User: What is the target, and where does the binder sit on it? Here are the sequences.

Target: MKPIEVGPVKVEIAAPPGLIFQMLAAIGQGSQKDDERVEVLEERDGEAICDFWTRVPLPAGQGRLVRTRERVRVSPPNRIDYEHLDGPVRGLRETISVGAGSADTSVVTYTGTYDPHGIVDQLRARLLARPLIRSVMRAHFADLRDRAEARAGRSRVFAVDETTN

Starting binder: MTREEFKELLREMMEEMKDLNLDFDKDEVKELYDELYDEFGDEFDDEEEFYDIFKDVIAKPVLRRR

A model of the two together, with the target as the first chain:
Amino acid sequence: MKPIEVGPVKVEIAAPPGLIFQMLAAIGQGSQKDDERVEVLEERDGEAICDFWTRVPLPAGQGRLVRTRERVRVSPPNRIDYEHLDGPVRGLRETISVGAGSADTSVVTYTGTYDPHGIVDQLRARLLARPLIRSVMRAHFADLRDRAEARAGRSRVFAVDETTN
Amino acid sequence: MTREEFKELLREMMEEMKDLNLDFDKDEVKELYDELYDEFGDEFDDEEEFYDIFKDVIAKPVLRRR
């Protein structure tokens, strides 16, 4: 049975790639939504096991929080890998990478691969899980862009002020 | 899996997911069609038969929000 490709999802961000990567690698500091959160269960040598609580769209505009347990591996300067250990898409492997965009921008790219078990699981993933994941990632990347571009403006100011240390 | 088994499975899954907000644009529907035909098309004698099933069971329900 063929693996299912989840993604790509991309965002172009007017910020340096190092800044963006630091924001992505700072596990638990990426969410600005009231109810979304990350709990770090273990952390060692650039690898962590985390619970992520992600708002997933539901009918009538109400969202619900879905918990996933994921292994996170941070590979500086530009790559973070995720493997779902528990949750509705257990076995999903994802990558977020940061690369060069057009002039003065960076591109953040999400990709993922899911190995379905059986025909029903394959259809569920293609008809439901993948569309929902893409929607969530687009929202998170829009939030990342807003925060990174705001920090890039402050970073220029902070660089001028770094005379103290 | 036979043509009729595939069609019935799709109908059952769409019914189980009817309360979800499945709102696909045309590019997403085409991607889904191409993937499902690549995976399941060998069970059909021709693509027109597969297309008719996909159109009636999946595409019409998810595109109605235009």

Expert: The target is a bacterial SRPBCC family protein. The site is mainly a helical stretch from I119 to R138, mixing hydrophobic side chains with arginines, alongside loop residues such as K2, L58 and P59. The 66-residue minibinder meets target leucines with its first helix and positive charges with its acidic second helix. All structures and binding changes here are computed predictions, not laboratory measurements.

User: Is the mutant with F24M, L32F and E35Q predicted to bind more strongly?

Expert: No, it is predicted to bind far more weakly. Originally, binder loop residue F24 rests on target P131, while in helix 2, L32 meets target L127 and E35 forms salt bridges with target R126 and R130. The mutant has no reliable placement. Losing the charge may hurt, but the three effects cannot be separated.

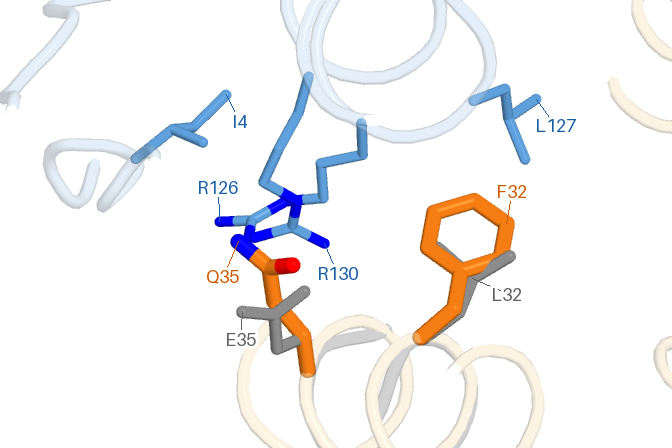
L32F and E35Q are overlaid on the earlier pose, with old side chains gray, new ones orange, and target residues including R126, L127 and R130 blue. Each close-up shows one of several predicted models, with close polar atoms joined by dashes; the discussion ignores those that don't recur across predictions.

User: Which word fits the predicted binding of E35D, stronger or weaker?

Expert: Weaker. Aspartate keeps the charge but is one carbon shorter, and the binder's position becomes uncertain. Glutamate's length probably lets it lie against target R126 while also reaching R130.

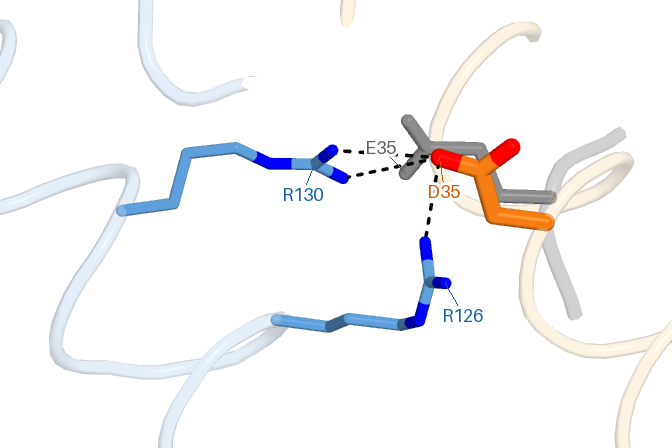
E35D is shown with target R126 and R130.

User: Suppose L10I, E35G and F40A are introduced. What happens to binding?

Expert: It is expected to weaken greatly. Binder L10 in helix 1 touches target L123, and F40 in helix 2 covers target I119, Q122 and L123. The mutant reshapes the first, strips the ring from the second and removes the E35 side chain. No dependable complex emerges, and any of these could contribute.

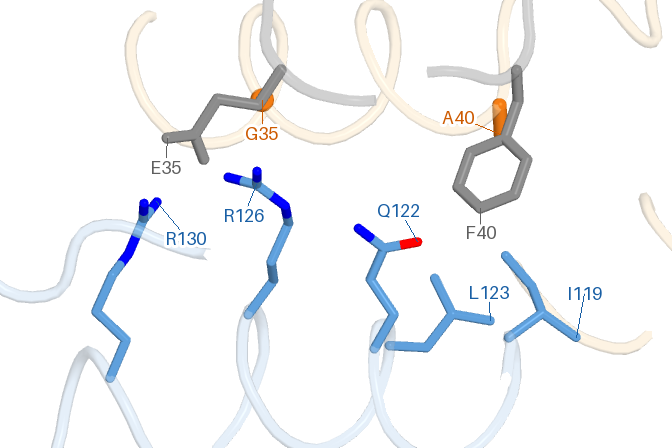
F40A and E35G are shown with target I119, Q122, L123, R126 and R130.

User: Is M17H predicted to bind more strongly?

Expert: Yes, predicted binding is stronger, making this the best design so far. In helix 1, methionine lies against target L127 and L128, whereas histidine meets target P131. Binder E16 also gains contact with target L128. The shorter, more polar side chain may let the helix settle differently.

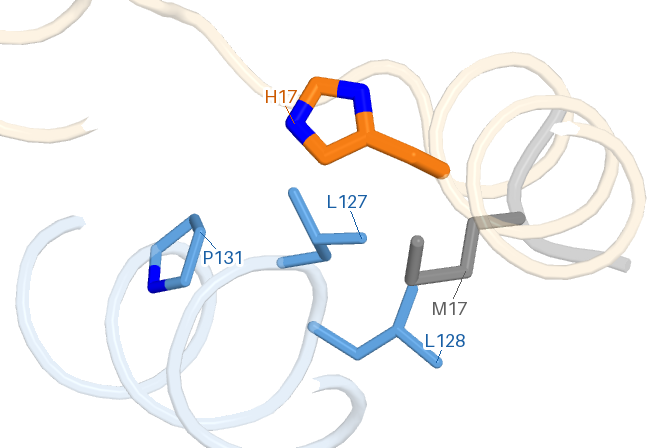
M17H is shown with target L127, L128 and P131, the old binder overlaid on the new pose.

User: With M17H kept, is binding stronger or weaker after L9Y, L22F and E35G?

Expert: Much weaker, by prediction. Binder L9 in helix 1 contacts target V120 and L123, and loop residue L22 contacts target P131 and L132. Aromatic rings might crowd those spots, and glycine cannot make E35's salt bridges, but without a trustworthy structure the cause stays open.

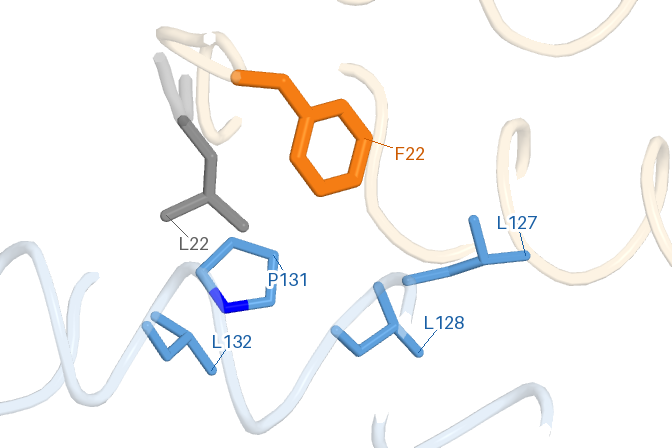
L22F is overlaid on the earlier pose beside target L127, L128, P131 and L132.

User: Suppose E39R is introduced. What happens?

Expert: Predicted binding falls sharply. Binder E39, in helix 2, touches and hydrogen-bonds to target Q122. With arginine, the binder cannot be placed reliably. A positive charge is plausibly unwelcome near target K2 and R126.

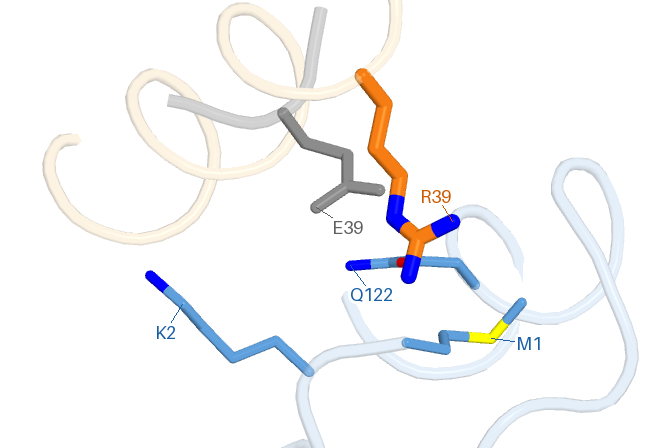
E39R is shown with target M1, K2 and Q122.

User: Does the mutant with L9M, L32W and E39T come out stronger?

Expert: No, it is computed to bind far more weakly, with no convincing arrangement on the target. Binder L32 fits against target R126 and L127, where tryptophan may be too large. Threonine also removes the acid at 39, and methionine alters a side chain facing target V120 and L123, so no single mutation takes the blame.

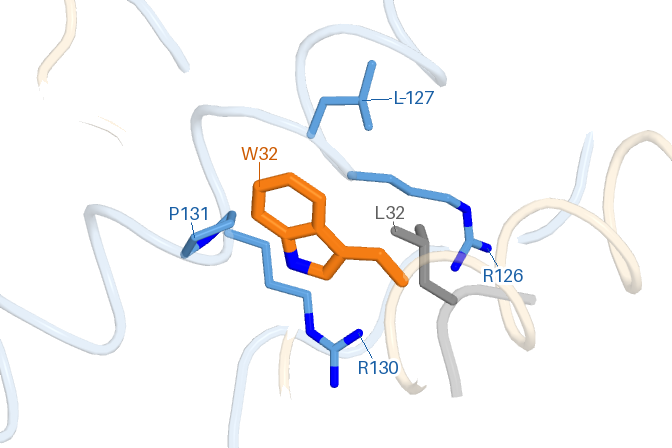
L32W is shown with target R126, L127, R130 and P131.

User: Stronger or weaker for E35K alone?

Expert: Far weaker in the prediction, and the binding geometry is unresolved. Lysine puts a positive charge where glutamate pairs with target R126 and R130, probably turning attraction into repulsion. Together with E35D, this suggests that both charge and reach matter.

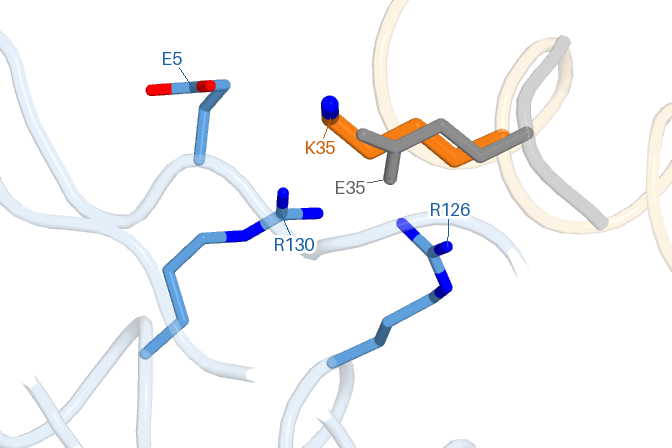
E35K is overlaid on the earlier pose near target E5, R126 and R130.

User: What happens if M13A, L20P and L36Y go in together?

Expert: Modelled binding drops steeply, leaving no credible complex. Binder M13, in helix 1, spans target V120, L123, R124 and L127, a surface alanine is too small to cover. Proline may distort that helix where L20 meets target L132, and tyrosine adds bulk in helix 2 where L36 only grazes target L123 and R126. Their separate costs are unknown.

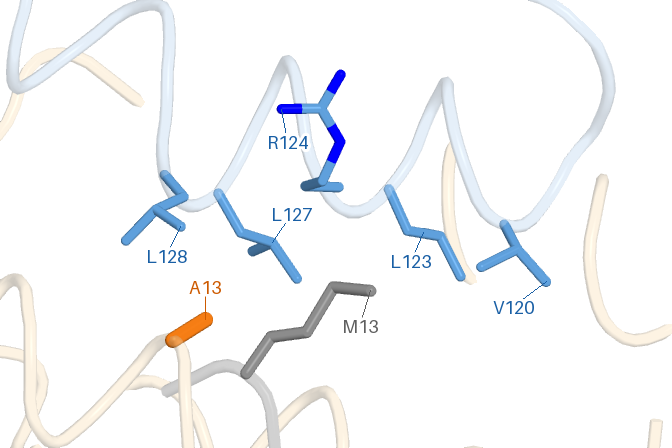
M13A is shown with target V120, L123, R124, L127 and L128.

User: Is E39D predicted to bind more strongly?

Expert: Yes, it is expected to bind more strongly, and it joins M17H in the best design so far. Aspartate keeps the hydrogen bond to target Q122 and adds salt bridges to target K2 and R126, while binder F24 picks up target L127. The shorter acid seems to position its charge well between the two basic residues.

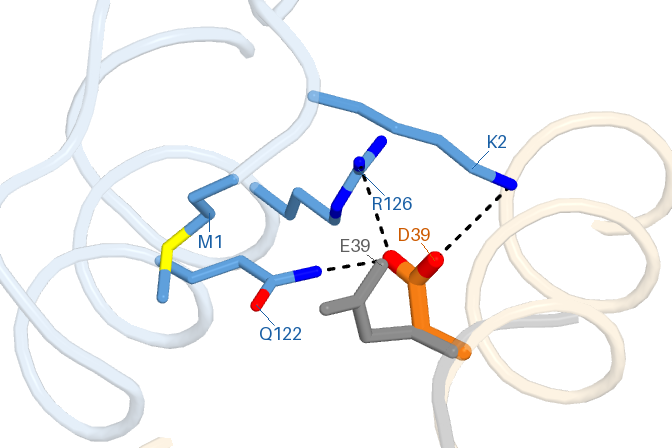
E39D is shown with target M1, K2, Q122 and R126.

User: Which word suits M13F, stronger or weaker?

Expert: Weaker, by a large predicted margin. Phenylalanine retains methionine's contacts with target L123, R124, L127 and L128 but loses V120. Binder L9 shifts from target V120 to I119, and binder F6 loses target L123. At target L128, binder H17 and L20 replace E16. The rigid ring apparently forces an unfavorable repacking in this design.

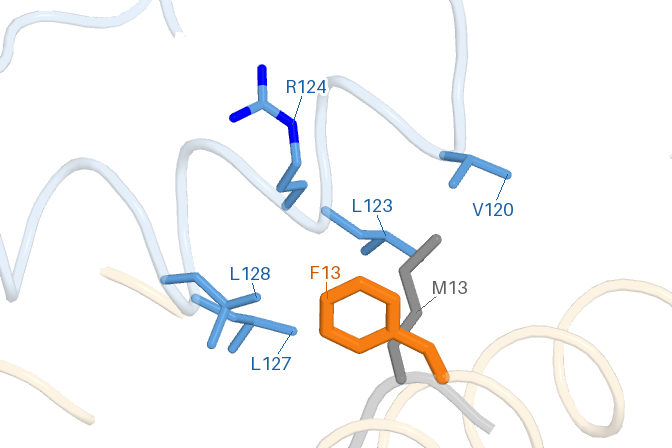
M13F is shown with target V120, L123, R124, L127 and L128, the old binder overlaid on the new pose.

User: Suppose D39N is introduced. How does binding respond?

Expert: It is predicted to weaken greatly. Asparagine only brushes target Q122 and R126, without aspartate's salt bridges or hydrogen bond. Other contacts shift too: binder D19 gains target P59, for example, while binder F24 loses target L127. Since the two side chains are nearly the same size, charge is the likely difference.

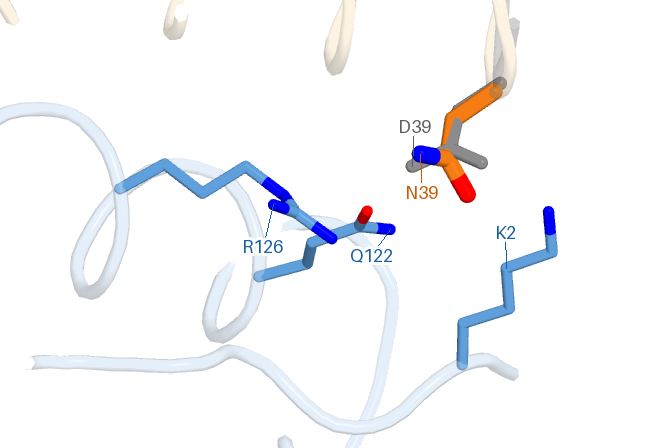
D39N is shown with target K2, Q122 and R126.

User: Is the combination of L9M, M13F and D19M predicted to bind more strongly?

Expert: No, its computed binding is much weaker. Binder M9 touches target I119 and L123 instead of V120 and L123, and F13 lacks methionine's contacts with target V120 and L128. Further along helix 1, M19 rests on target P59, which aspartate only skims. M13F alone is costly in this background, so it may account for much of the loss.

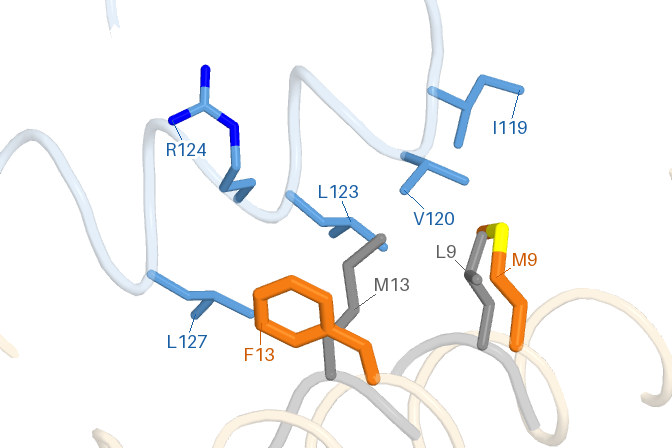
M13F and L9M are shown with target I119, V120, L123, R124 and L127, the old binder overlaid on the new pose.

User: Stronger or weaker with E16I?

Expert: Stronger, according to the prediction, so E16I joins M17H and E39D. Both side chains at this helix 1 position contact target L128, but isoleucine offers a hydrophobic surface that probably suits leucine better than an acid does. Binder D19 also gains contact with target P59.

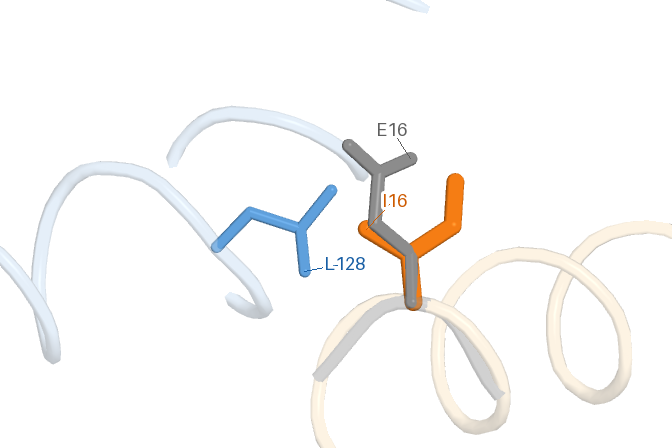
E16I is shown with target L128.

User: Suppose D19Q, L20M and D39E are added. What happens?

Expert: Predicted binding improves, and all three carry into the best design so far. Binder Q19 stays on target P59, while position 20 trades target P57 and L58 for L132. Position 39 returns to glutamate, keeping its hydrogen bond to target Q122 but giving up the salt bridges. The contacts do not readily explain the gain, and no one mutation can be credited.

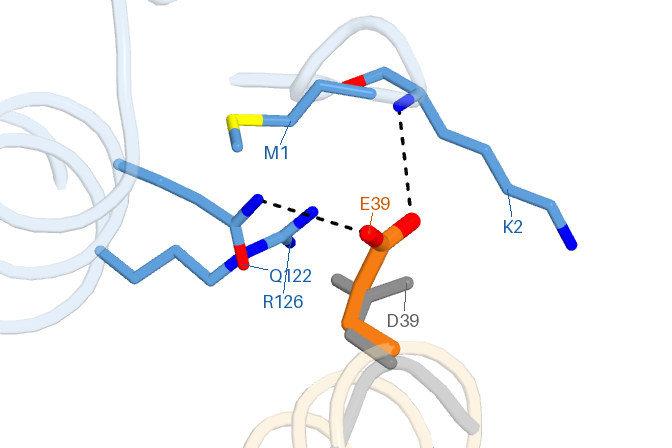
D39E is shown with target M1, K2, Q122 and R126.

User: In this background, is M13F predicted to bind more strongly?

Expert: No, predicted binding is comparable, so M13 stays. Phenylalanine keeps target L123, R124, L127 and L128 and adds V120. The intervening mutations at binder positions 16, 19, 20 and 39 may help accommodate the ring. A mutation's cost can depend on the sequence around it.

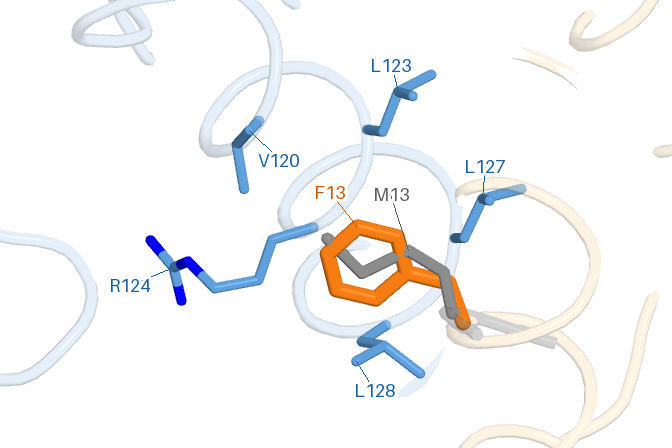
M13F is shown with target V120, L123, R124, L127 and L128.

User: Which word fits H17F, L22Y and L32Y together, stronger or weaker?

Expert: Far weaker, as modelled, with no well-defined placement. Binder H17 by now only lightly touches the target, but L22 nestles against target L128, P131 and L132, and L32 against target R126 and L127. Tyrosines may be too bulky or polar there, though H17F could also contribute.

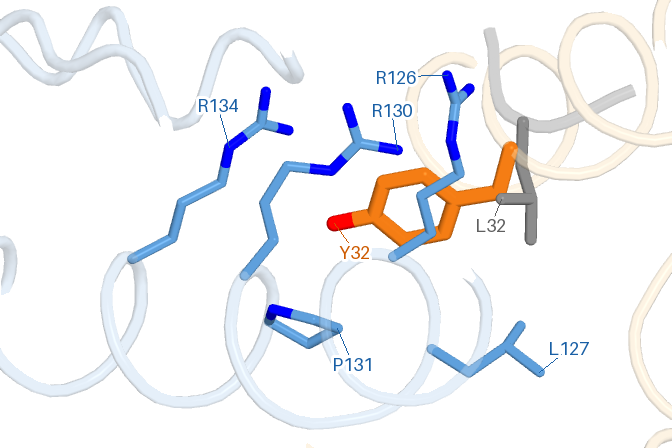
L32Y is shown with target R126, L127, R130, P131 and R134.

User: Suppose F40Y is introduced. What happens to binding?

Expert: Little change is predicted, and F40 stays. Tyrosine keeps contact with target I119 and Q122 and adds a hydrogen bond to Q122, but loses target L123. The polar gain and hydrophobic loss may roughly cancel.

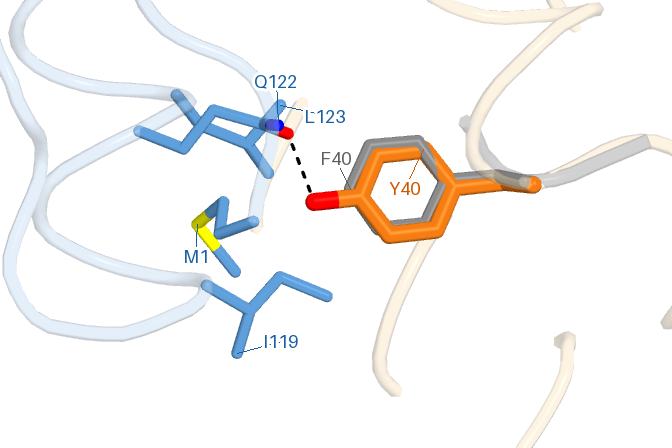
F40Y is shown with target M1, I119, Q122 and L123.

User: Which design is best overall?

Expert: The one carrying E16I, M17H, D19Q and L20M, with position 39 back at glutamate. It is predicted to bind far better than the starting binder, with a confidently modelled interface.

Final binder: MTREEFKELLREMMEIHKQMNLDFDKDEVKELYDELYDEFGDEFDDEEEFYDIFKDVIAKPVLRRR

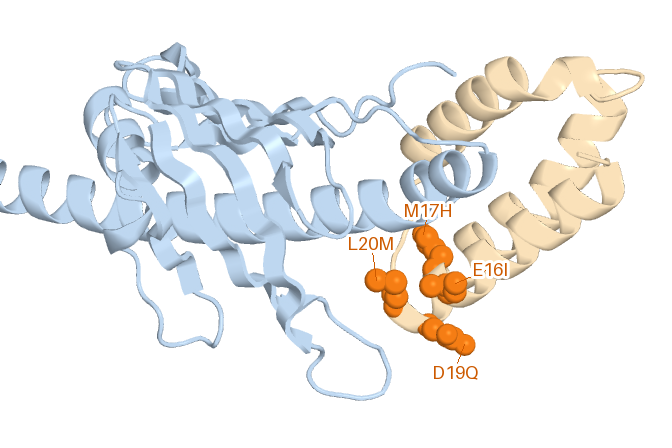
The whole final complex shows the target in pale blue and the binder in pale orange, with side chains that differ from the start as orange spheres.

User: What does this target want from a binder?

Expert: The predictions favor a hydrophobic face bordered by acids. Binder L9, L10, M13, I16, L22, F24, L32 and F40 cover the target's nonpolar stretch from I119 to L132. Isoleucine is preferred to glutamate at 16, histidine to methionine at 17, and either phenylalanine or tyrosine serves at 40. Q19 and M20 are supported only as part of a combination.

Along helix 2, binder E28, E31, E35 and D38 pair with the target's K2, R126, R130 and R134. Position 35 favors glutamate's charge and length. Position 39 favors an acid beside target Q122: aspartate wins the direct comparison, although the best design has glutamate.

The predictions argue against positive charge at 35 or 39, shortening 35, and neutralizing 39. Phenylalanine at 13 is at best neutral. Aromatics at 9, 22 or 32 and proline at 20 also call for caution, though they appear only in combined mutants, so their individual effects remain uncertain.